A nanobody against a tick SP-RING-type protein

The surface covered by this nanobody belonged to an SP-RING-type domain-containing protein from the tick Amblyomma americanum. It comprised a short strand, the helical segments around it and part of a nearby loop, and it offered a mixture of nonpolar side chains, charged groups and exposed backbone.

Target sequence: MFLPTCASCGVQVSLDCPLAQRTINIPCRGVRCGHAQCFDVYSYLGCHEATLEPSWCCPVCREKVFVQDIRVDVFTLNILIRAGARFNAVELRADGSCEFPTSGDDRNVSGGKDSSAKAEAAP

Starting nanobody: QVQLVETGGGLVQPGGSLRLSCTASGFTGSIYFMTWYRQAPGKQRELVAVILTINDDTNYTDSVRGRFTISRDNTKNMVYLQMNSLKPEDTAVYYCNVLDDNSWGQGTQVTVSS

A model of the two together, with the target as the first chain:
């Protein structure tokens, strides 16, 4: 688990997988990853096993993450259980605590659909 | 449909040991991980342990680290939880899970009391 460097401020971490663009099921990182952001084990393995020349690069930091390098992040897994699919992000603080966004039921609030919809509405 | 059957629970004194087993069947894809959860009355379900089937990496919640060991049978879709040095706080219904959906078994009751 990686914590922010500022004790009085937090870093926002996505609960959506950067590969699958959906809620992480089993959060993982590679042994050499230096970031708090996780990706989903199923998505990572599925992506690279389906490719003839897989890169086996972390979708966040691009370090090599071979199968033997994958590690489950239990801290993030517990956060996902607490979120109950209601939140797509969490703020991590330097003391190891975490907070969900305070704007109520925030599922999919960061999707940016209005911007895409405006673009789609342009002839 | 996916079926999960947990066994091995029981009544045990503090400091005792139990070994839980879980059999998974009825799935149609690869199983990449196996997990144990527990839920005490009136509390939220919490993670206990996880094992990745692809490299046997294990991890545990802090309250059980060093006391519990997750393992699996390489030739079967079975997962085990060896629970040593049991405490009253470990009293809960224990569940296994092997998929990224919400399929759950009936669980197995573990009661630790003096």

Residues are numbered sequentially along each chain, without an antibody numbering scheme. At the start, the binder's CDR2 loop lay along the target strand formed by I70, R71 and V72. CDR1 met target I26, Y42, L45 and E49, CDR3 reached target N25 and Y42, and the framework rested against the helix bearing target V74, L77 and I81.

All structures were computed, as was every verdict on whether a swap strengthened, weakened or maintained binding; nothing was measured. Each design was made from the template, meaning the best design so far, and compared with it. Swap positions always refer to the binder.

1. The first design swapped I to E at position 54 in CDR2, where the isoleucine rested against target L45 and V67. Predicted binding was reduced. The variant could not be placed reliably on the target, so its contacts were unknown. A likely explanation was that glutamate brought a charge to a nonpolar patch, where it would shed water with little in return. The starting nanobody remained the template.

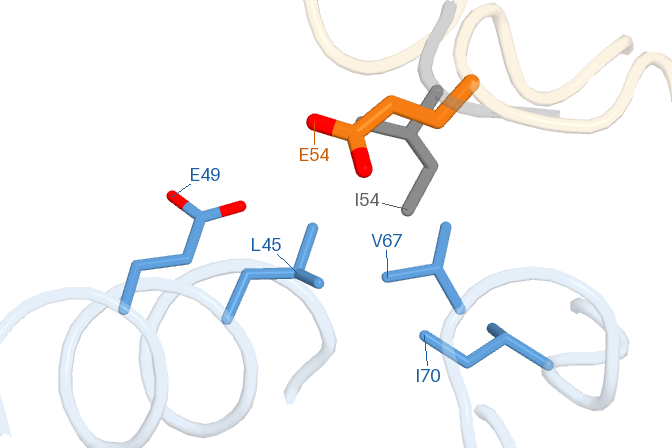
The I to E swap at position 54, with the old side chain in gray, the new one in orange and target L45, E49, V67 and I70 in blue. The close-ups each come from a single predicted structure, whose polar contacts are dashed; a bond that most other predictions lack is treated as absent in the text.

2. Two swaps came together, F to Y at position 33 in CDR1 and L to V at position 52 in CDR2. F33 had touched target I26 and Y42, and L52 had touched target V41, I70 and V72. The pair was predicted to diminish binding and was dropped. No dependable model of the complex emerged. The added hydroxyl may have been hard to bury, or the shorter valine may have left a gap, but the two effects could not be separated.

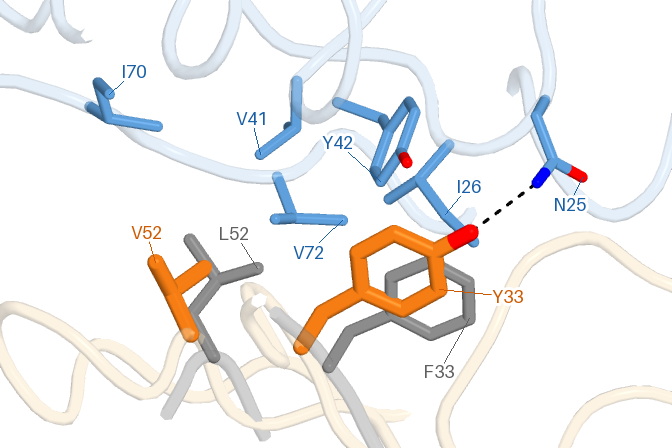
F to Y at position 33 and L to V at position 52, with target N25, I26, V41, Y42, I70 and V72.

3. This design combined Y to L at position 32 in CDR1 with N to Y at position 59 in CDR2. Y32 had lain against target Y42 and L45 and hydrogen-bonded to target E49. N59 had hydrogen-bonded to the backbone of target V72 and touched target V74. Together the swaps were predicted to destabilize the complex, and the template stayed. The variant's binding geometry was uncertain. Each swap replaced a hydrogen-bonding side chain with one of different shape, so either could have been responsible.

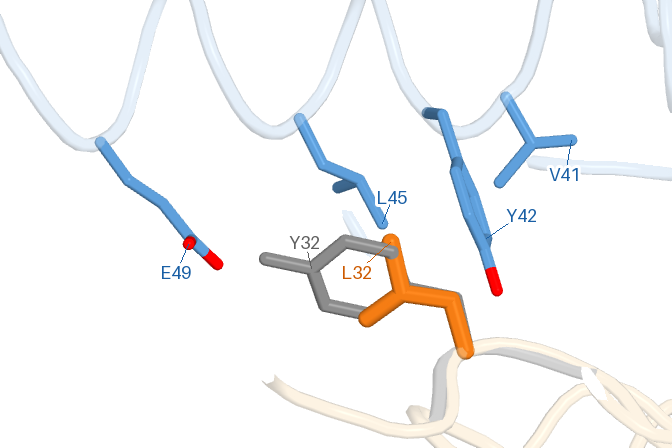
Y to L at position 32, laid onto the template's pose beside target V41, Y42, L45 and E49.

4. A single swap, N to R at position 59, replaced the amide that bonded to the backbone of target V72 next to V74. Predicted binding was reduced, and the swap was not kept. The modelling gave no trustworthy arrangement of the two proteins. Arginine can donate hydrogen bonds, but its polar end lies much farther from the main chain, probably too far to meet the target strand as asparagine did.

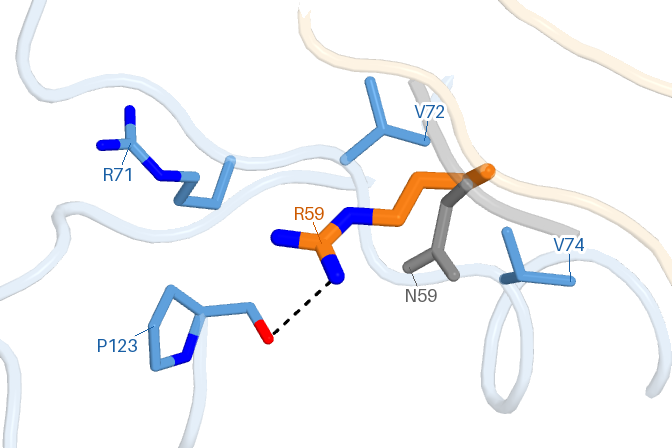
N to R at position 59, with target R71, V72, V74 and P123.

5. The same asparagine, with its contacts to target V72 and V74, was exchanged in an N to L swap at position 59. This was predicted to diminish binding, so the template was retained. Again the new contacts could not be established. Leucine is close to asparagine in size, but its side chain cannot form hydrogen bonds. Taken with the arginine result, this suggested that the site needed both short reach and a polar group.

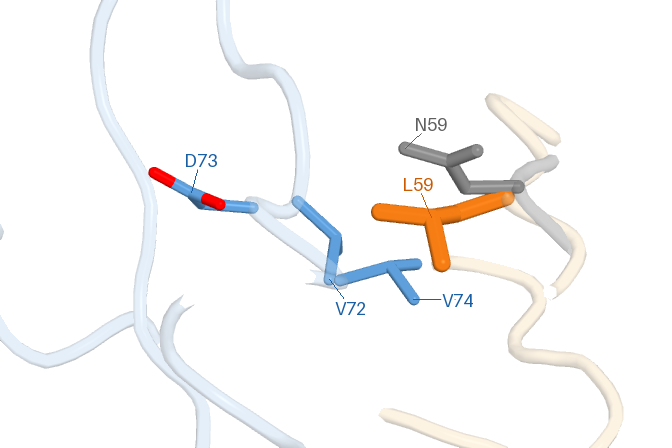
N to L at position 59, laid onto the template's pose beside target V72, D73 and V74.

6. In CDR1, S to W at position 30 replaced a serine that only grazed target Y42. The swap was predicted to destabilize the complex and was discarded. With no reliable placement of the variant, contacts did not explain the loss. The bulky indole may have disturbed the shape of the loop.

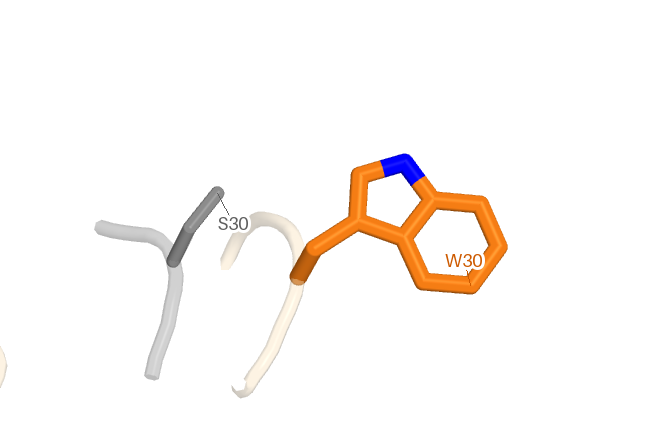
S to W at position 30, with no target residue near enough to be drawn.

7. Swapping I to V at position 54 trimmed one carbon from the side chain that met target L45 and V67. Predicted binding was improved, and this design became the template. Valine touched the same two residues, so the contacts alone did not account for the gain. Unlike glutamate, it preserved the nonpolar character of the site, and it may have fitted more easily than isoleucine.

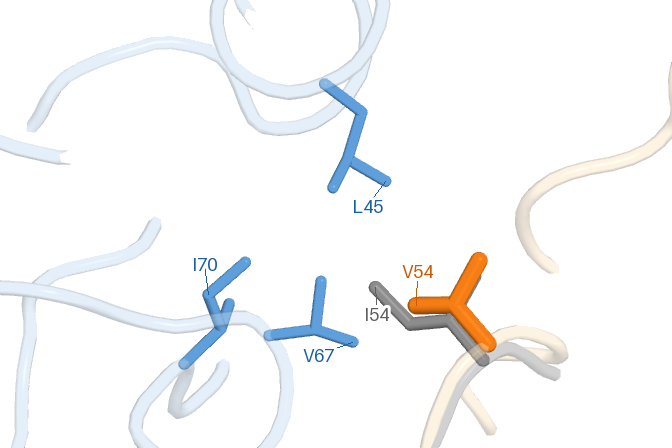
I to V at position 54, with target L45, V67 and I70.

8. The next design swapped F to L at position 33, where the aromatic ring had leaned on target I26 and Y42. It was predicted to boost binding greatly and became the template, now carrying L33 and V54. Leucine kept the contact with target I26 and met target V72 in place of Y42. In CDR3, binder L99 gained contact with target I26, while binder D100 lost its hydrogen bond and packing with target N25. The smaller, more flexible side chain probably let the nonpolar surfaces around I26 and V72 fit together better, outweighing the lost polar contact.

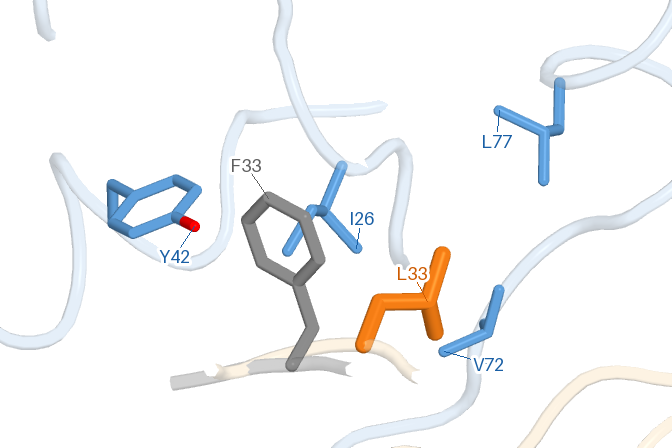
F to L at position 33, with target I26, Y42, V72 and L77.

9. Within CDR2, V to L at position 54 was paired with D to N at position 56. V54 had touched target L45 and V67, whereas D56 had no lasting contact with the target. Predicted binding was essentially unchanged, and the template stayed. L54 touched only target L45, N56 remained unengaged, and binder L52 lost contact with target V41. The interface seemed to tolerate this modest rearrangement along with the removal of a charge that had no steady partner on the target.

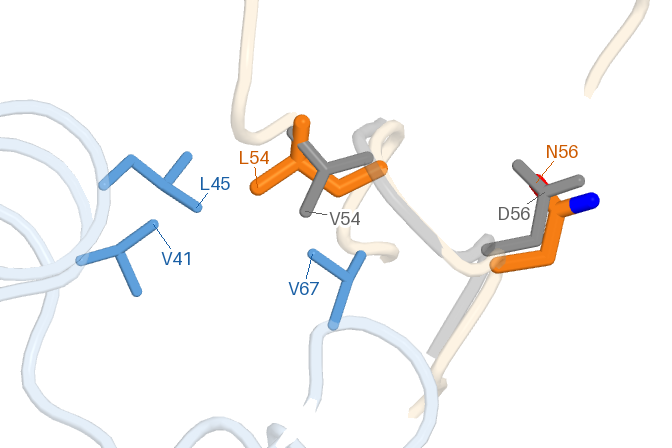
V to L at position 54 and D to N at position 56, with target V41, L45 and V67.

10. Here V to L at position 54 was made alone, lengthening the side chain that sat against target L45 and V67. It was predicted to leave binding about the same and was not adopted. Leucine again touched L45 but not V67. This patch apparently accepted more than one aliphatic shape, and comparison with the previous design suggested that the swap at position 56 had mattered little.

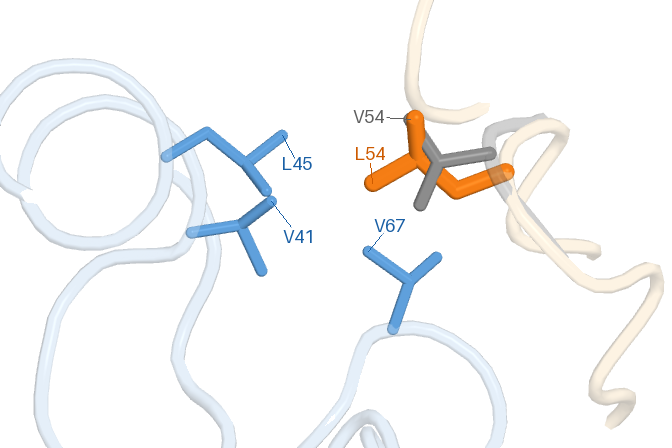
V to L at position 54, with target V41, L45 and V67.

11. An N to M swap at position 55 changed a CDR2 residue that hydrogen-bonded to the backbone of target V67 and I70 and also nestled against V67. Predicted binding was sharply reduced, and the template was kept. No credible bound structure was obtained. Methionine's side chain cannot reproduce an amide's hydrogen bonds, so the swap probably left those target backbone groups without a partner.

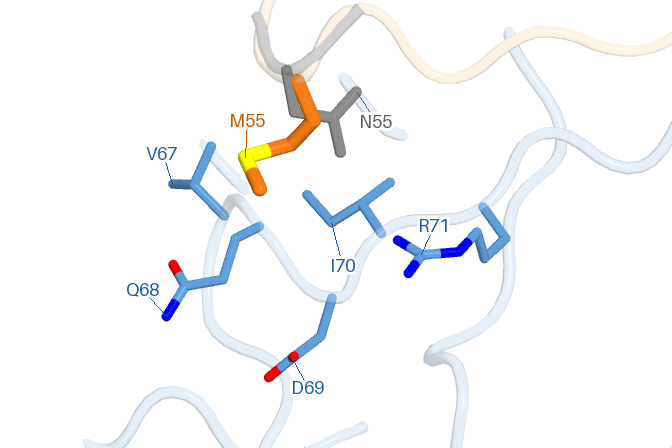
N to M at position 55, laid onto the template's pose beside target V67, Q68, D69, I70 and R71.

12. This design joined I to L at position 31 in CDR1 with L to Y at position 99 in CDR3. I31 had made no persistent contact, and L99 had touched target N25 and I26. The predicted stability of the complex hardly changed, so the template stayed. L31 did not engage the target. Y99 kept both contacts, added target L77 and hydrogen-bonded to the backbone of target N25, while binder D100 gained contact with target Y42. The extra contacts brought no evident benefit, perhaps because burying a larger, more polar side chain had a matching cost.

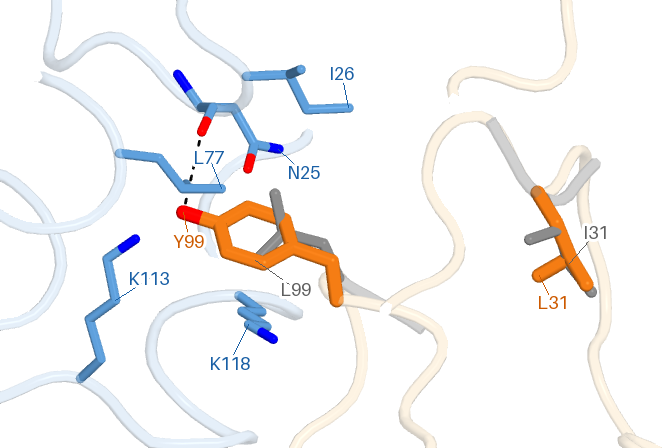
L to Y at position 99 and I to L at position 31, with the old binder laid onto the new pose near target N25, I26 and L77.

13. Swapping N to H at position 55 put a ring in place of the amide that bridged the backbone of target V67 and I70. This was predicted to destabilize the complex severely, and N55 was retained. The variant's position on the target could not be settled. Histidine can form hydrogen bonds, yet it fared poorly as methionine had, which suggested that the size and geometry of asparagine mattered as well as its polarity.

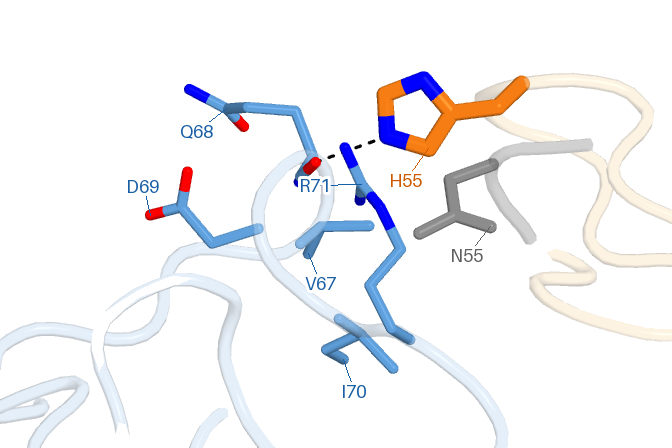
N to H at position 55, with target V67, Q68, D69, I70 and R71.

14. A Y to F swap at position 32 removed the hydroxyl from a ring that lay against target Y42 and L45. Predicted binding was effectively unchanged, and the template kept its tyrosine. Phenylalanine made the same contacts. The hydroxyl appeared dispensable, which fitted the absence in this template of the starting design's hydrogen bond to target E49.

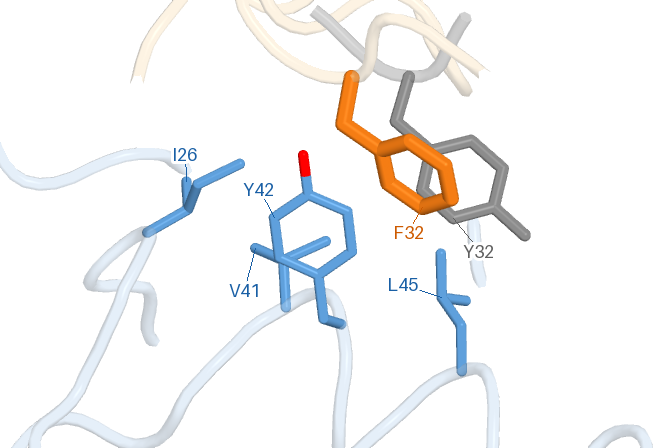
Y to F at position 32, with target I26, V41, Y42 and L45.

15. In CDR2, V to T at position 50 exchanged a methyl for a hydroxyl on a side chain touching target V72 and V74. The swap was predicted neither to boost nor to diminish binding appreciably, and it was not carried forward. Threonine only brushed V74, and binder D57 and N59 lost their hydrogen bonds to the backbone of V72. A backbone hydrogen bond appeared between binder S30 and target Y42. That gain may have offset the losses, though the contacts did not fully explain the even result.

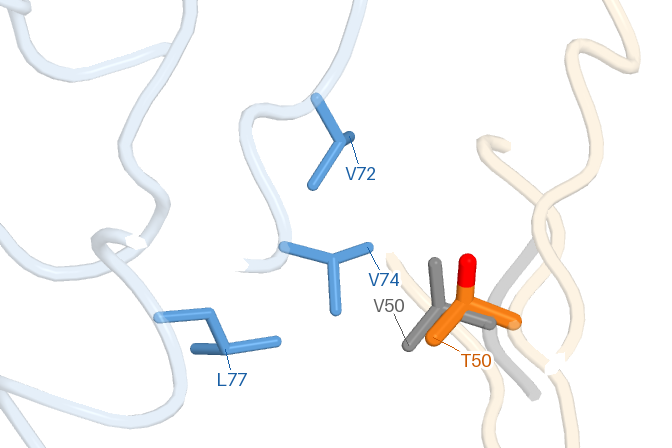
V to T at position 50, with target V72, V74 and L77.

16. I to L at position 31 was combined with V to L at position 54. In the template, I31 had no stable contact with the target, and V54 touched target L45 and V67. The pair was predicted to stabilize the complex, and both swaps were kept. L31 now lay against target Y42 and formed a backbone hydrogen bond with it, while L54 reached both L45 and V67. Binder L52 gained target I26 and lost target V41, and binder Y32 lost its contacts with target Y42 and L45. Neither swap had improved the earlier designs that contained it, so the gain may have depended on the two jointly reseating CDR1 and CDR2.

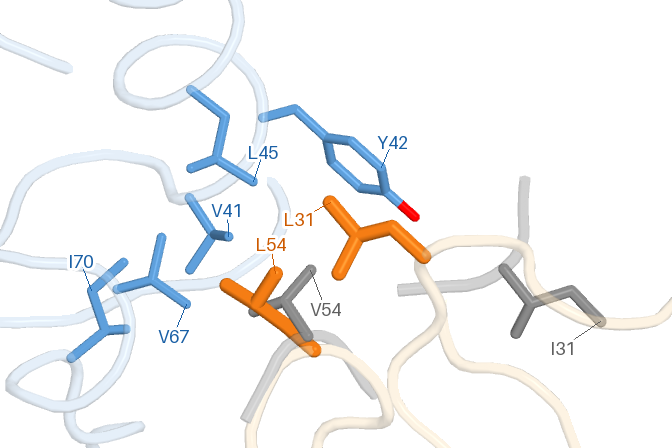
V to L at position 54 and I to L at position 31, with target V41, Y42, L45, V67 and I70.

Design 16 was the best overall. It differed from the start by leucines at positions 31, 33 and 54, its predicted binding was greatly improved over that of the starting nanobody, and its interface was modelled with confidence.

Final nanobody: QVQLVETGGGLVQPGGSLRLSCTASGFTGSLYLMTWYRQAPGKQRELVAVILTLNDDTNYTDSVRGRFTISRDNTKNMVYLQMNSLKPEDTAVYYCNVLDDNSWGQGTQVTVSS

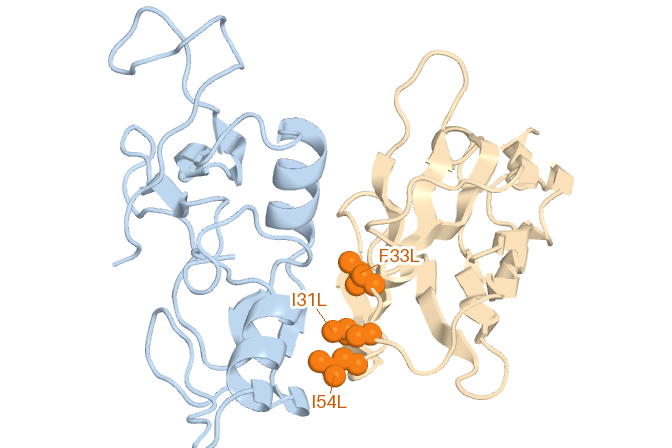
The whole final complex, with the target in pale blue, the binder in pale orange and the side chains that differ from the start as orange spheres.

The predictions favored a binder that met the target's exposed backbone with short polar side chains and surrounded them with aliphatic ones. Binder N55 bonded to the backbone of target V67 and I70, and binder N59 to that of target V72. Binder D57, which was never varied, added a bond to the V72 backbone and a salt bridge to target R71.

For the nonpolar surface, the clearest preference was leucine over phenylalanine at position 33, against target I26 and V72. Position 54 favored an aliphatic side chain facing target L45 and V67, and did best as leucine when L31 also met target Y42. Binder L47, V50, L52 and L99 completed the cover over target I26, V72, V74 and L77. Phenylalanine at position 32 and threonine at 50 were tolerated without predicted gain, as were asparagine at 56 and tyrosine at 99 in paired swaps.

The predictions argued most strongly against replacing N55. They also disfavored replacing N59, placing glutamate at position 54 or tryptophan at 30, and combining tyrosine at 33 with valine at 52.